The target is a flagellar protein from an unclassified Paenibacillus.

Target sequence: MSMLKVANCPKCGKVFQKNMRNLCQPCQQACDNQYEQCHAYLLRHRTASTEEVSEAVNVPAAVIHGLIKENKLPVSYFAGLTFPCESCGSPIRQHKLCACCKSRLDSDIRELKEREAKDRERGSGFHVREGTRR

Starting nanobody, numbered sequentially along the chain: QVQLVESGGGLVQAGDSLRLSCAASGRKIYFYYMGWFRQAPGKERERVASIDNYTGRTDYADSVKGRFTISRDNAKRTLYLQMNTLKPEDTAVYYCAAGWGFRYDYWGQGTQVTVSS

Structure prediction before any mutation:
């Protein structure tokens, strides 16, 4: 049915015929224009920060962060670019989490495993009658 | 992993105010931007308001500018839409949305707002 080939644009909400990019035509054009503006500026200003690019070309920082995440503006070529940690929003240049959030996640996992070990000890290997001798 | 759940909708009279809430549950996640959309029966979904979470900049549809305010509370992991001076034309299902890329990747189920004249 024809309705199976339409969707709401995930950027602007308008109904569009689904396509490979999953964006309506106006949003595709806007995205391409914003990319070209950011890229052209960065070629002239190789060390510009994300904030500097955003202000200079009047493109939202969130769009630039998305372009970096899609590797359309590689941080390896543009040393000033950063994007937010997926947990706390701190600026990073690689991976998904900053070192602080990665360390916190690892610590939480360790605590969970220790709690699970205690629950197993109480649940199946726990010596209830020995507790009464103490 | 991450769920967005809207609340605060209901039936109100023209001129009233409502505040919608959107709670994020699951893993702690920093979205690049968040927004509110609405869809009335038989009409296209439209963006109502958005906020760039990195800069704090907001943007509004012309039809709600000056009446609606988007805000967030990162500690509570909650997005808000304060809707003042409601009109019958504001009647719709309101959706919370959030994203990391160029587009909104996460959507709530929606909450109904009905404004009677």
């Amino acid at each position: 049915m024809s309705m199976l080939k339409v969707a709401n644009c995930p950027k602007c909400g308008k109904v569009f015929q689904k396509n490979m990019r999953n964006l309506c035509q106006p949003c595709q054009q806007a995205c391409d224009n914003q990319y070209e503006q950011c890229h052209a500026y960065l070629l002239r200003h190789r060390t510009a920060s994300t904030e500097e690019v955003s202000e200079a070309v009047n493109v939202p920082a969130a769009v630039i962060h998305g372009l970096i995440k899609e590797n359309k503006l590689p941080v390896s070529y543009f040393a000033g670019l950063t994007f937010p940690c997926e947990s706390c929003g701190s600026p990073i240049r690689q991976h998904k989490l900053c070192a602080c959030c990665k360390s916190r996640l690892d610590s939480d996992i360790r605590e969970l495993k220790e709690r699970e070990a205690k629950d197993r000890e109480r649940g199946s290997g726990f010596h209830v009658r020995e507790g009464t001798r103490r | 992993q991450v769920q967005l759940v809207e609340s605060g909708g209901g039936l109100v009279q023209a001129g009233d105010s409502l505040r919608l809430s959107c709670a994020a549950s699951g893993r702690k996640i920093y979205f690049y931007y968040m927004g509110w959309f609405r869809q009335a029966p038989g009409k296209e979904r439209e963006r109502v308001a958005s906020i760039d979470n990195y800069t704090g900049r907001t943007d509004y549809a012309d039809s709600v500018k000056g009446r609606f305010t988007i805000s967030r509370d990162n500690a509570k992991r909650t997005l808000y839409l304060q809707m003042n001076t409601l009109k019958p034309e504001d009647t719709a299902v309101y959706y919370c949305a959030a994203g990391w890329g160029f587009r909104y990747d996460y959507w709530g189920q929606g909450t109904q707002v009905t404004v009677s004249s």

Every structure and every effect on binding here is a computer prediction, and none is measured.

## Design 1: Y54M

If Y54M is introduced into the binder, predicted binding weakens sharply. In CDR2, Y54 hydrogen-bonds to target E51 and rests against E51, A61, H65 and P84. The methionine variant cannot be placed reliably on the target, perhaps because a flexible chain covers this patch less well than a flat ring. The starting sequence remains the working design.

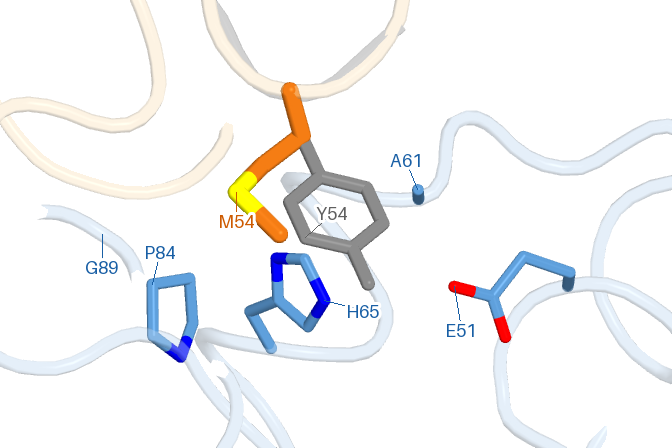
Y54M laid onto the earlier pose near target E51, A61, H65 and P84, with the old side chain gray, the new one orange and target residues blue. In every panel, a dashed line is a polar contact in that particular model; some don't hold up in repeat predictions, and the text doesn't count them.

## Design 2: Y30R

Were the binder to take on Y30R, the expected result would be a large loss of binding. Y30, in CDR1, lies against target P84, S87, C88 and G89, and its backbone hydrogen-bonds to that of E86. With arginine, no dependable pose emerges. A long, charged chain probably suits these small residues poorly, despite the nearby glutamate.

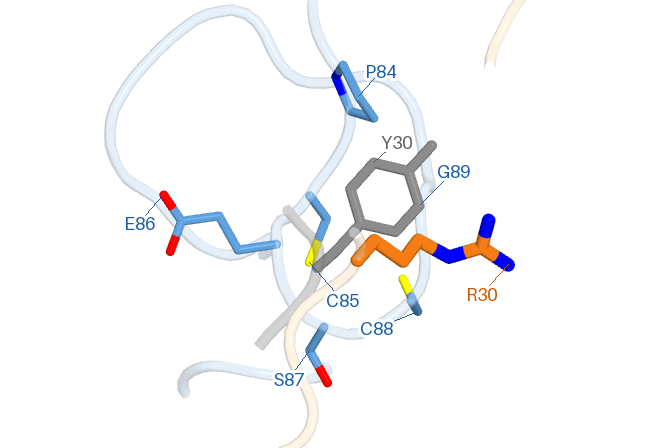
Y30R beside target residues P84 through G89.

## Design 3: F102I

As a result of F102I, predicted affinity falls. F102, in CDR3, sits among target K11, L23, C31 and V63 and makes a backbone hydrogen bond to K11. Isoleucine is also hydrophobic, yet leaves the binder's placement uncertain, which suggests that shape matters in this largely nonpolar site.

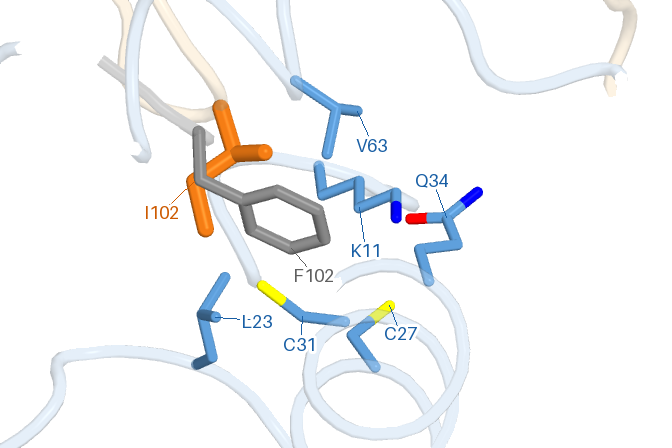
F102I among target K11, L23, C31 and V63.

## Design 4: Y32I

With Y32I in the binder, computed binding is far weaker. The CDR1 tyrosine spans A62, H65 and K69 on a target helix and also reaches P84. The variant has no trustworthy pose, but a shorter, branched side chain plausibly fails to bridge these surfaces.

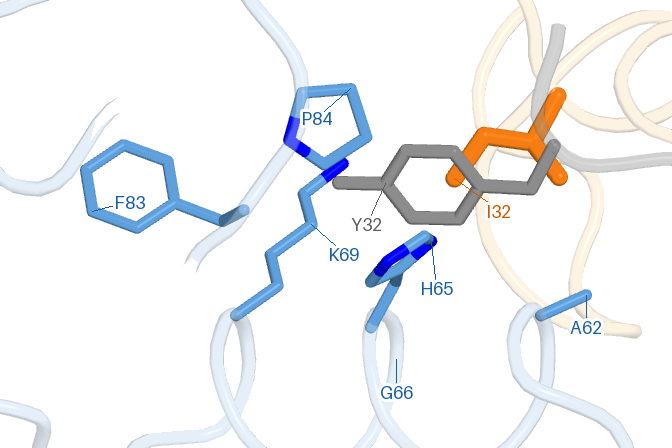
Y32I facing target A62, H65, K69 and P84.

## Design 5: F102W

Taking on F102W would cost the binder much of its predicted binding. Phenylalanine fits against target K11, L23, C31 and V63, whereas the tryptophan variant finds no clear placement. Aromatic character alone seems insufficient, and the double ring may be too wide.

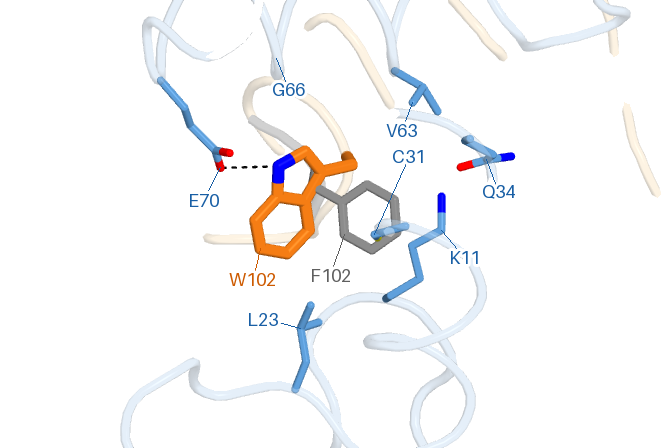
F102W with target K11, L23, C31, Q34 and V63.

## Design 6: Y30L

As a result of Y30L, modelled affinity drops steeply. Leucine offers a nonpolar side chain to the target's P84 to G89 stretch, but the complex is too uncertain to read its contacts. Together with Y30R, this points to a need for tyrosine's broad ring.

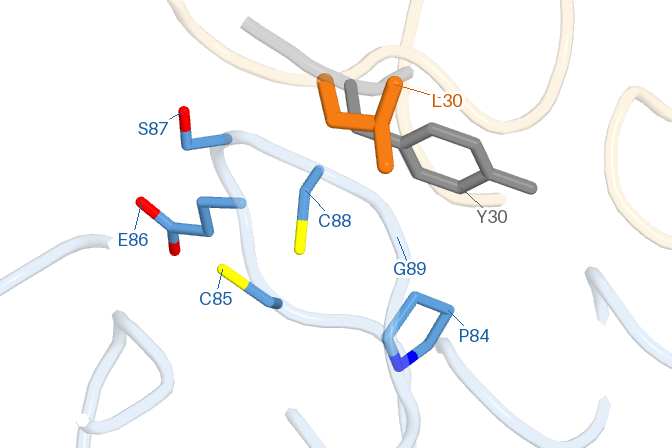
Y30L laid onto the earlier pose beside target P84 through G89.

## Design 7: R27W

If R27W is introduced, binding is predicted to weaken. R27, in CDR1, only grazes target L105, and the variant yields no reliable pose. So slight a contact does not explain the loss.

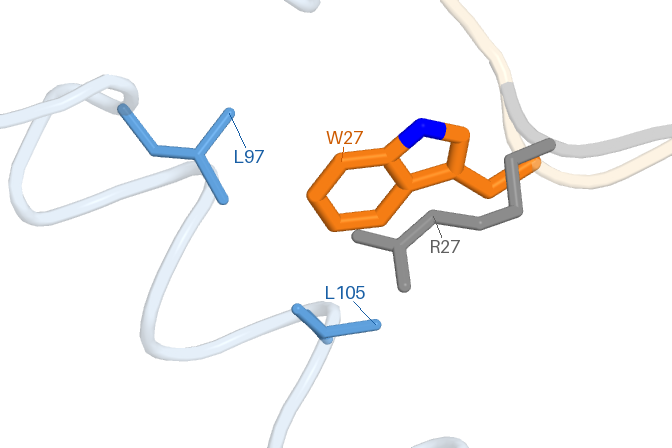
R27W near target L97 and L105.

## Design 8: D52S

Were the binder to carry D52S, the computed result would be much weaker binding. D52, in CDR2, hydrogen-bonds to the backbone of target A62. Serine is shorter and uncharged, so it may not hold that bond, though its position cannot be established. The working design is still the starting sequence.

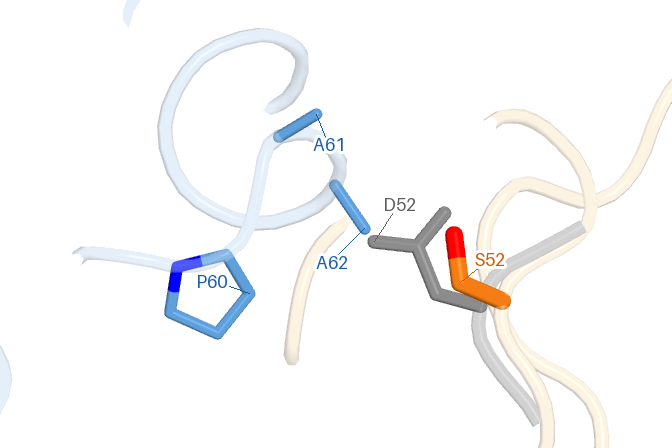
D52S laid onto the earlier pose near target P60, A61 and A62.

## Design 9: Y54W

As a result of Y54W, predicted affinity is gained. Tryptophan gives up tyrosine's hydrogen bond and packing with target E51, keeps A61, H65 and P84, and adds P91. A wide aromatic face against the prolines appears to be worth more than that bond.

Elsewhere, binder Y32 meets target G66, binder D52 settles against target A62, and framework E44 hydrogen-bonds to the backbone of target V15. Binder W100 loses touch with target E86. Y54W enters the working design.

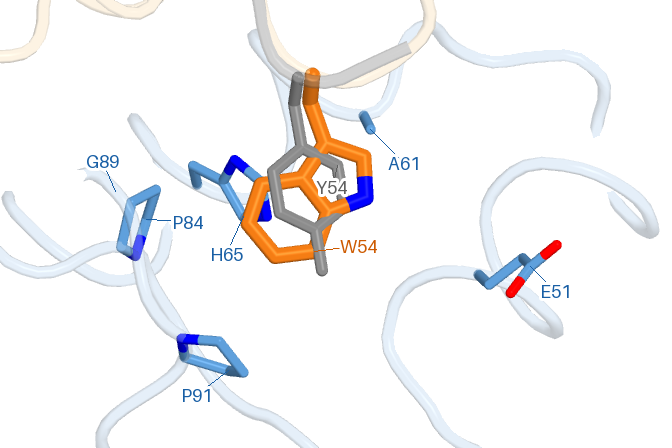
Y54W with target E51, A61, H65, P84 and P91.

## Design 10: W100R

If W100R is added, predicted binding improves. In the working design, this CDR3 tryptophan leans on target K69. Arginine instead forms a salt bridge with target E86, and pairing those charges is the likely benefit. Binder R103 also gains a hydrogen bond to the backbone of target N22, while binder F102 loses contact with target Q34. The swap is carried forward with Y54W.

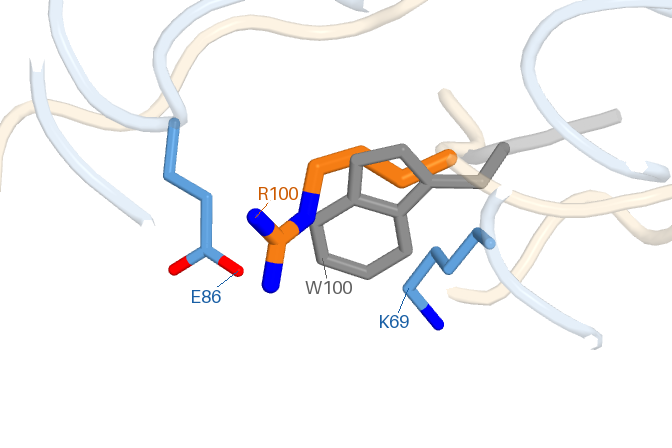
W100R near target K69 and E86.

## Design 11: Y33E + F102Y

Were the binder to take on Y33E + F102Y, the expected result would be better binding. In CDR1, E33 keeps tyrosine's contact with target A62 and adds a salt bridge to K11. Binder F102 touches only target C31 in the working design. Y102 contacts target K11, L23, C27, C31 and V63, bonds through its backbone to K11, and hydrogen-bonds to the backbone of C27.

Binder D52 gains contact with target A61, and binder R100 a backbone hydrogen bond to target K69, while binder R103 loses its bond to target N22. The new charge pair and the added hydroxyl could both help, but their effects cannot be separated. Both swaps join the working design.

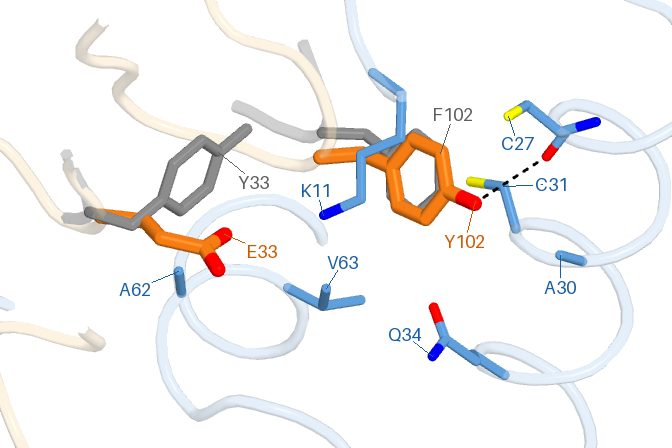
Y33E + F102Y with target K11, C27, C31, A62 and V63.

## Design 12: Y30G

As a result of Y30G, much of the predicted affinity is lost. Glycine keeps neither tyrosine's contacts with target P84, C88 and G89 nor the backbone bond to E86. Binder F31 picks up target G89, but binder Y32 loses target A62, H65 and P84. The ring at position 30 thus seems to hold neighboring CDR1 residues in place.

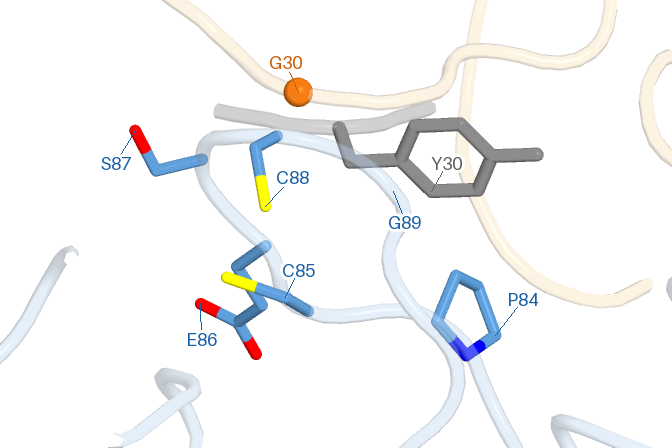
Y30G beside target P84 through G89.

## Design 13: R103D

If R103D is introduced, computed binding stays about the same. In CDR3, arginine touches target P10 and L23, whereas aspartate touches P10 and K11. Binder E33 and Y104 lose their packing against target A62 and P10, respectively. Charge appears to matter little here, and the working design keeps R103.

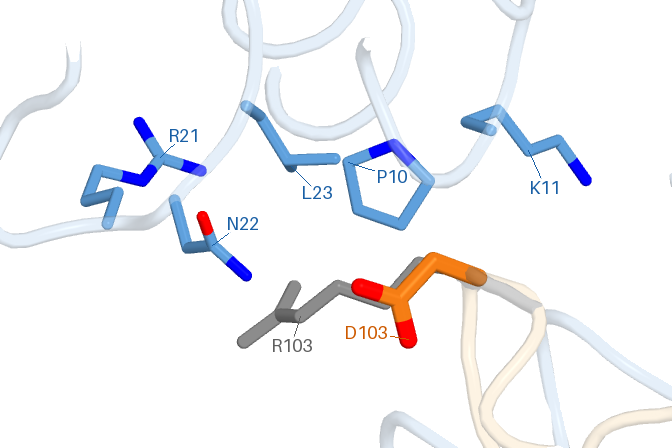
R103D near target P10, K11, N22 and L23.

## Design 14: Y30L

Were the current working design to take on Y30L, a large loss of binding would be expected. Tyrosine still covers target P84, C88 and G89, and leucine again leaves the pose unresolved. The gains elsewhere apparently cannot compensate.

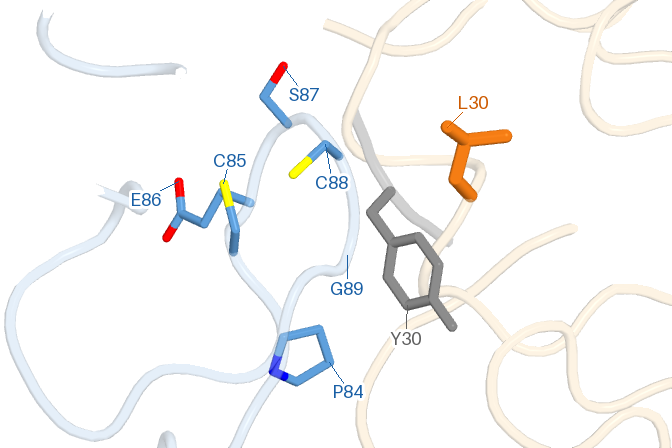
Y30L laid onto the working design's pose beside target P84 through G89.

## Design 15: Y30Q

As a result of Y30Q, modelled affinity falls sharply. Glutamine merely brushes target S87, giving up tyrosine's packing and the backbone bond to E86. Binder K28 gains a salt bridge to target E86, and binder F31 meets target S87 and C88. Yet binder Y32 again loses target A62, H65 and P84, suggesting that CDR1 shifts without the ring. The swap is dropped.

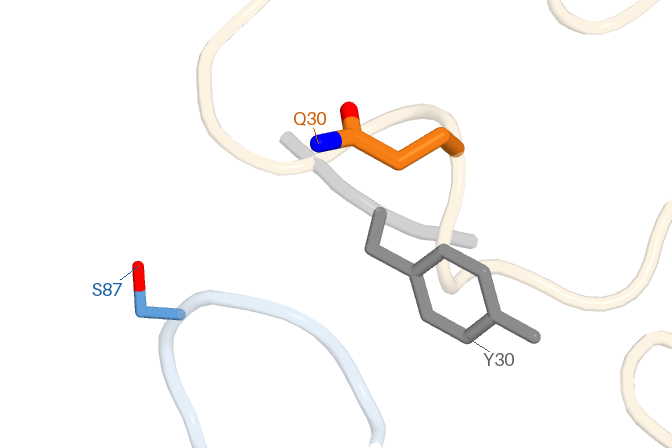
Y30Q near target S87, with the old binder laid onto the new pose.

## What the target wants

The best design carries Y33E + Y54W + W100R + F102Y. It is predicted to bind far better than the start, with a confidently modelled interface.

Final sequence: QVQLVESGGGLVQAGDSLRLSCAASGRKIYFYEMGWFRQAPGKERERVASIDNWTGRTDYADSVKGRFTISRDNAKRTLYLQMNTLKPEDTAVYYCAAGRGYRYDYWGQGTQVTVSS

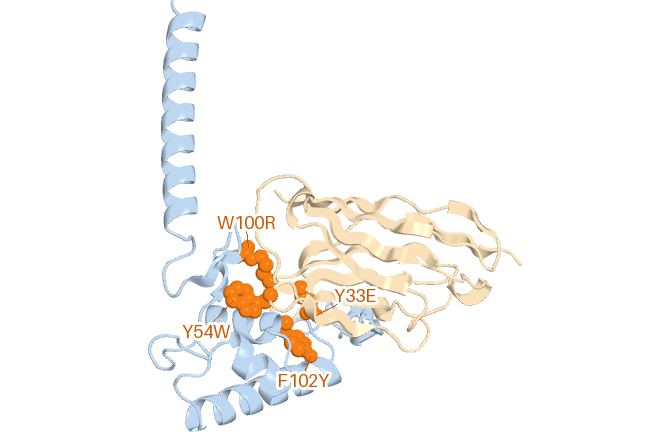
The final complex, with the target pale blue, the binder pale orange and the changed side chains as orange spheres.

The predictions favor aromatic side chains matched to each site. Binder Y30 covers target P84, C88 and G89, binder Y32 links target A62 and H65 with P84, and binder W54 extends to target P91. Binder Y102 fills the site around target L23, C31 and V63 while bonding to C27.

Around these rings, they favor well-placed charges: binder R100 opposite target E86, binder D52 against the backbone of target A61 and A62, and binder E33 opposite target K11, although E33 is tested only together with Y102. Binder position 103 tolerates either arginine or aspartate.

The swaps to avoid, by these predictions, are nonaromatic replacements at binder positions 30, 32, 54 and 102, tryptophan at 27 or 102, and serine at 52.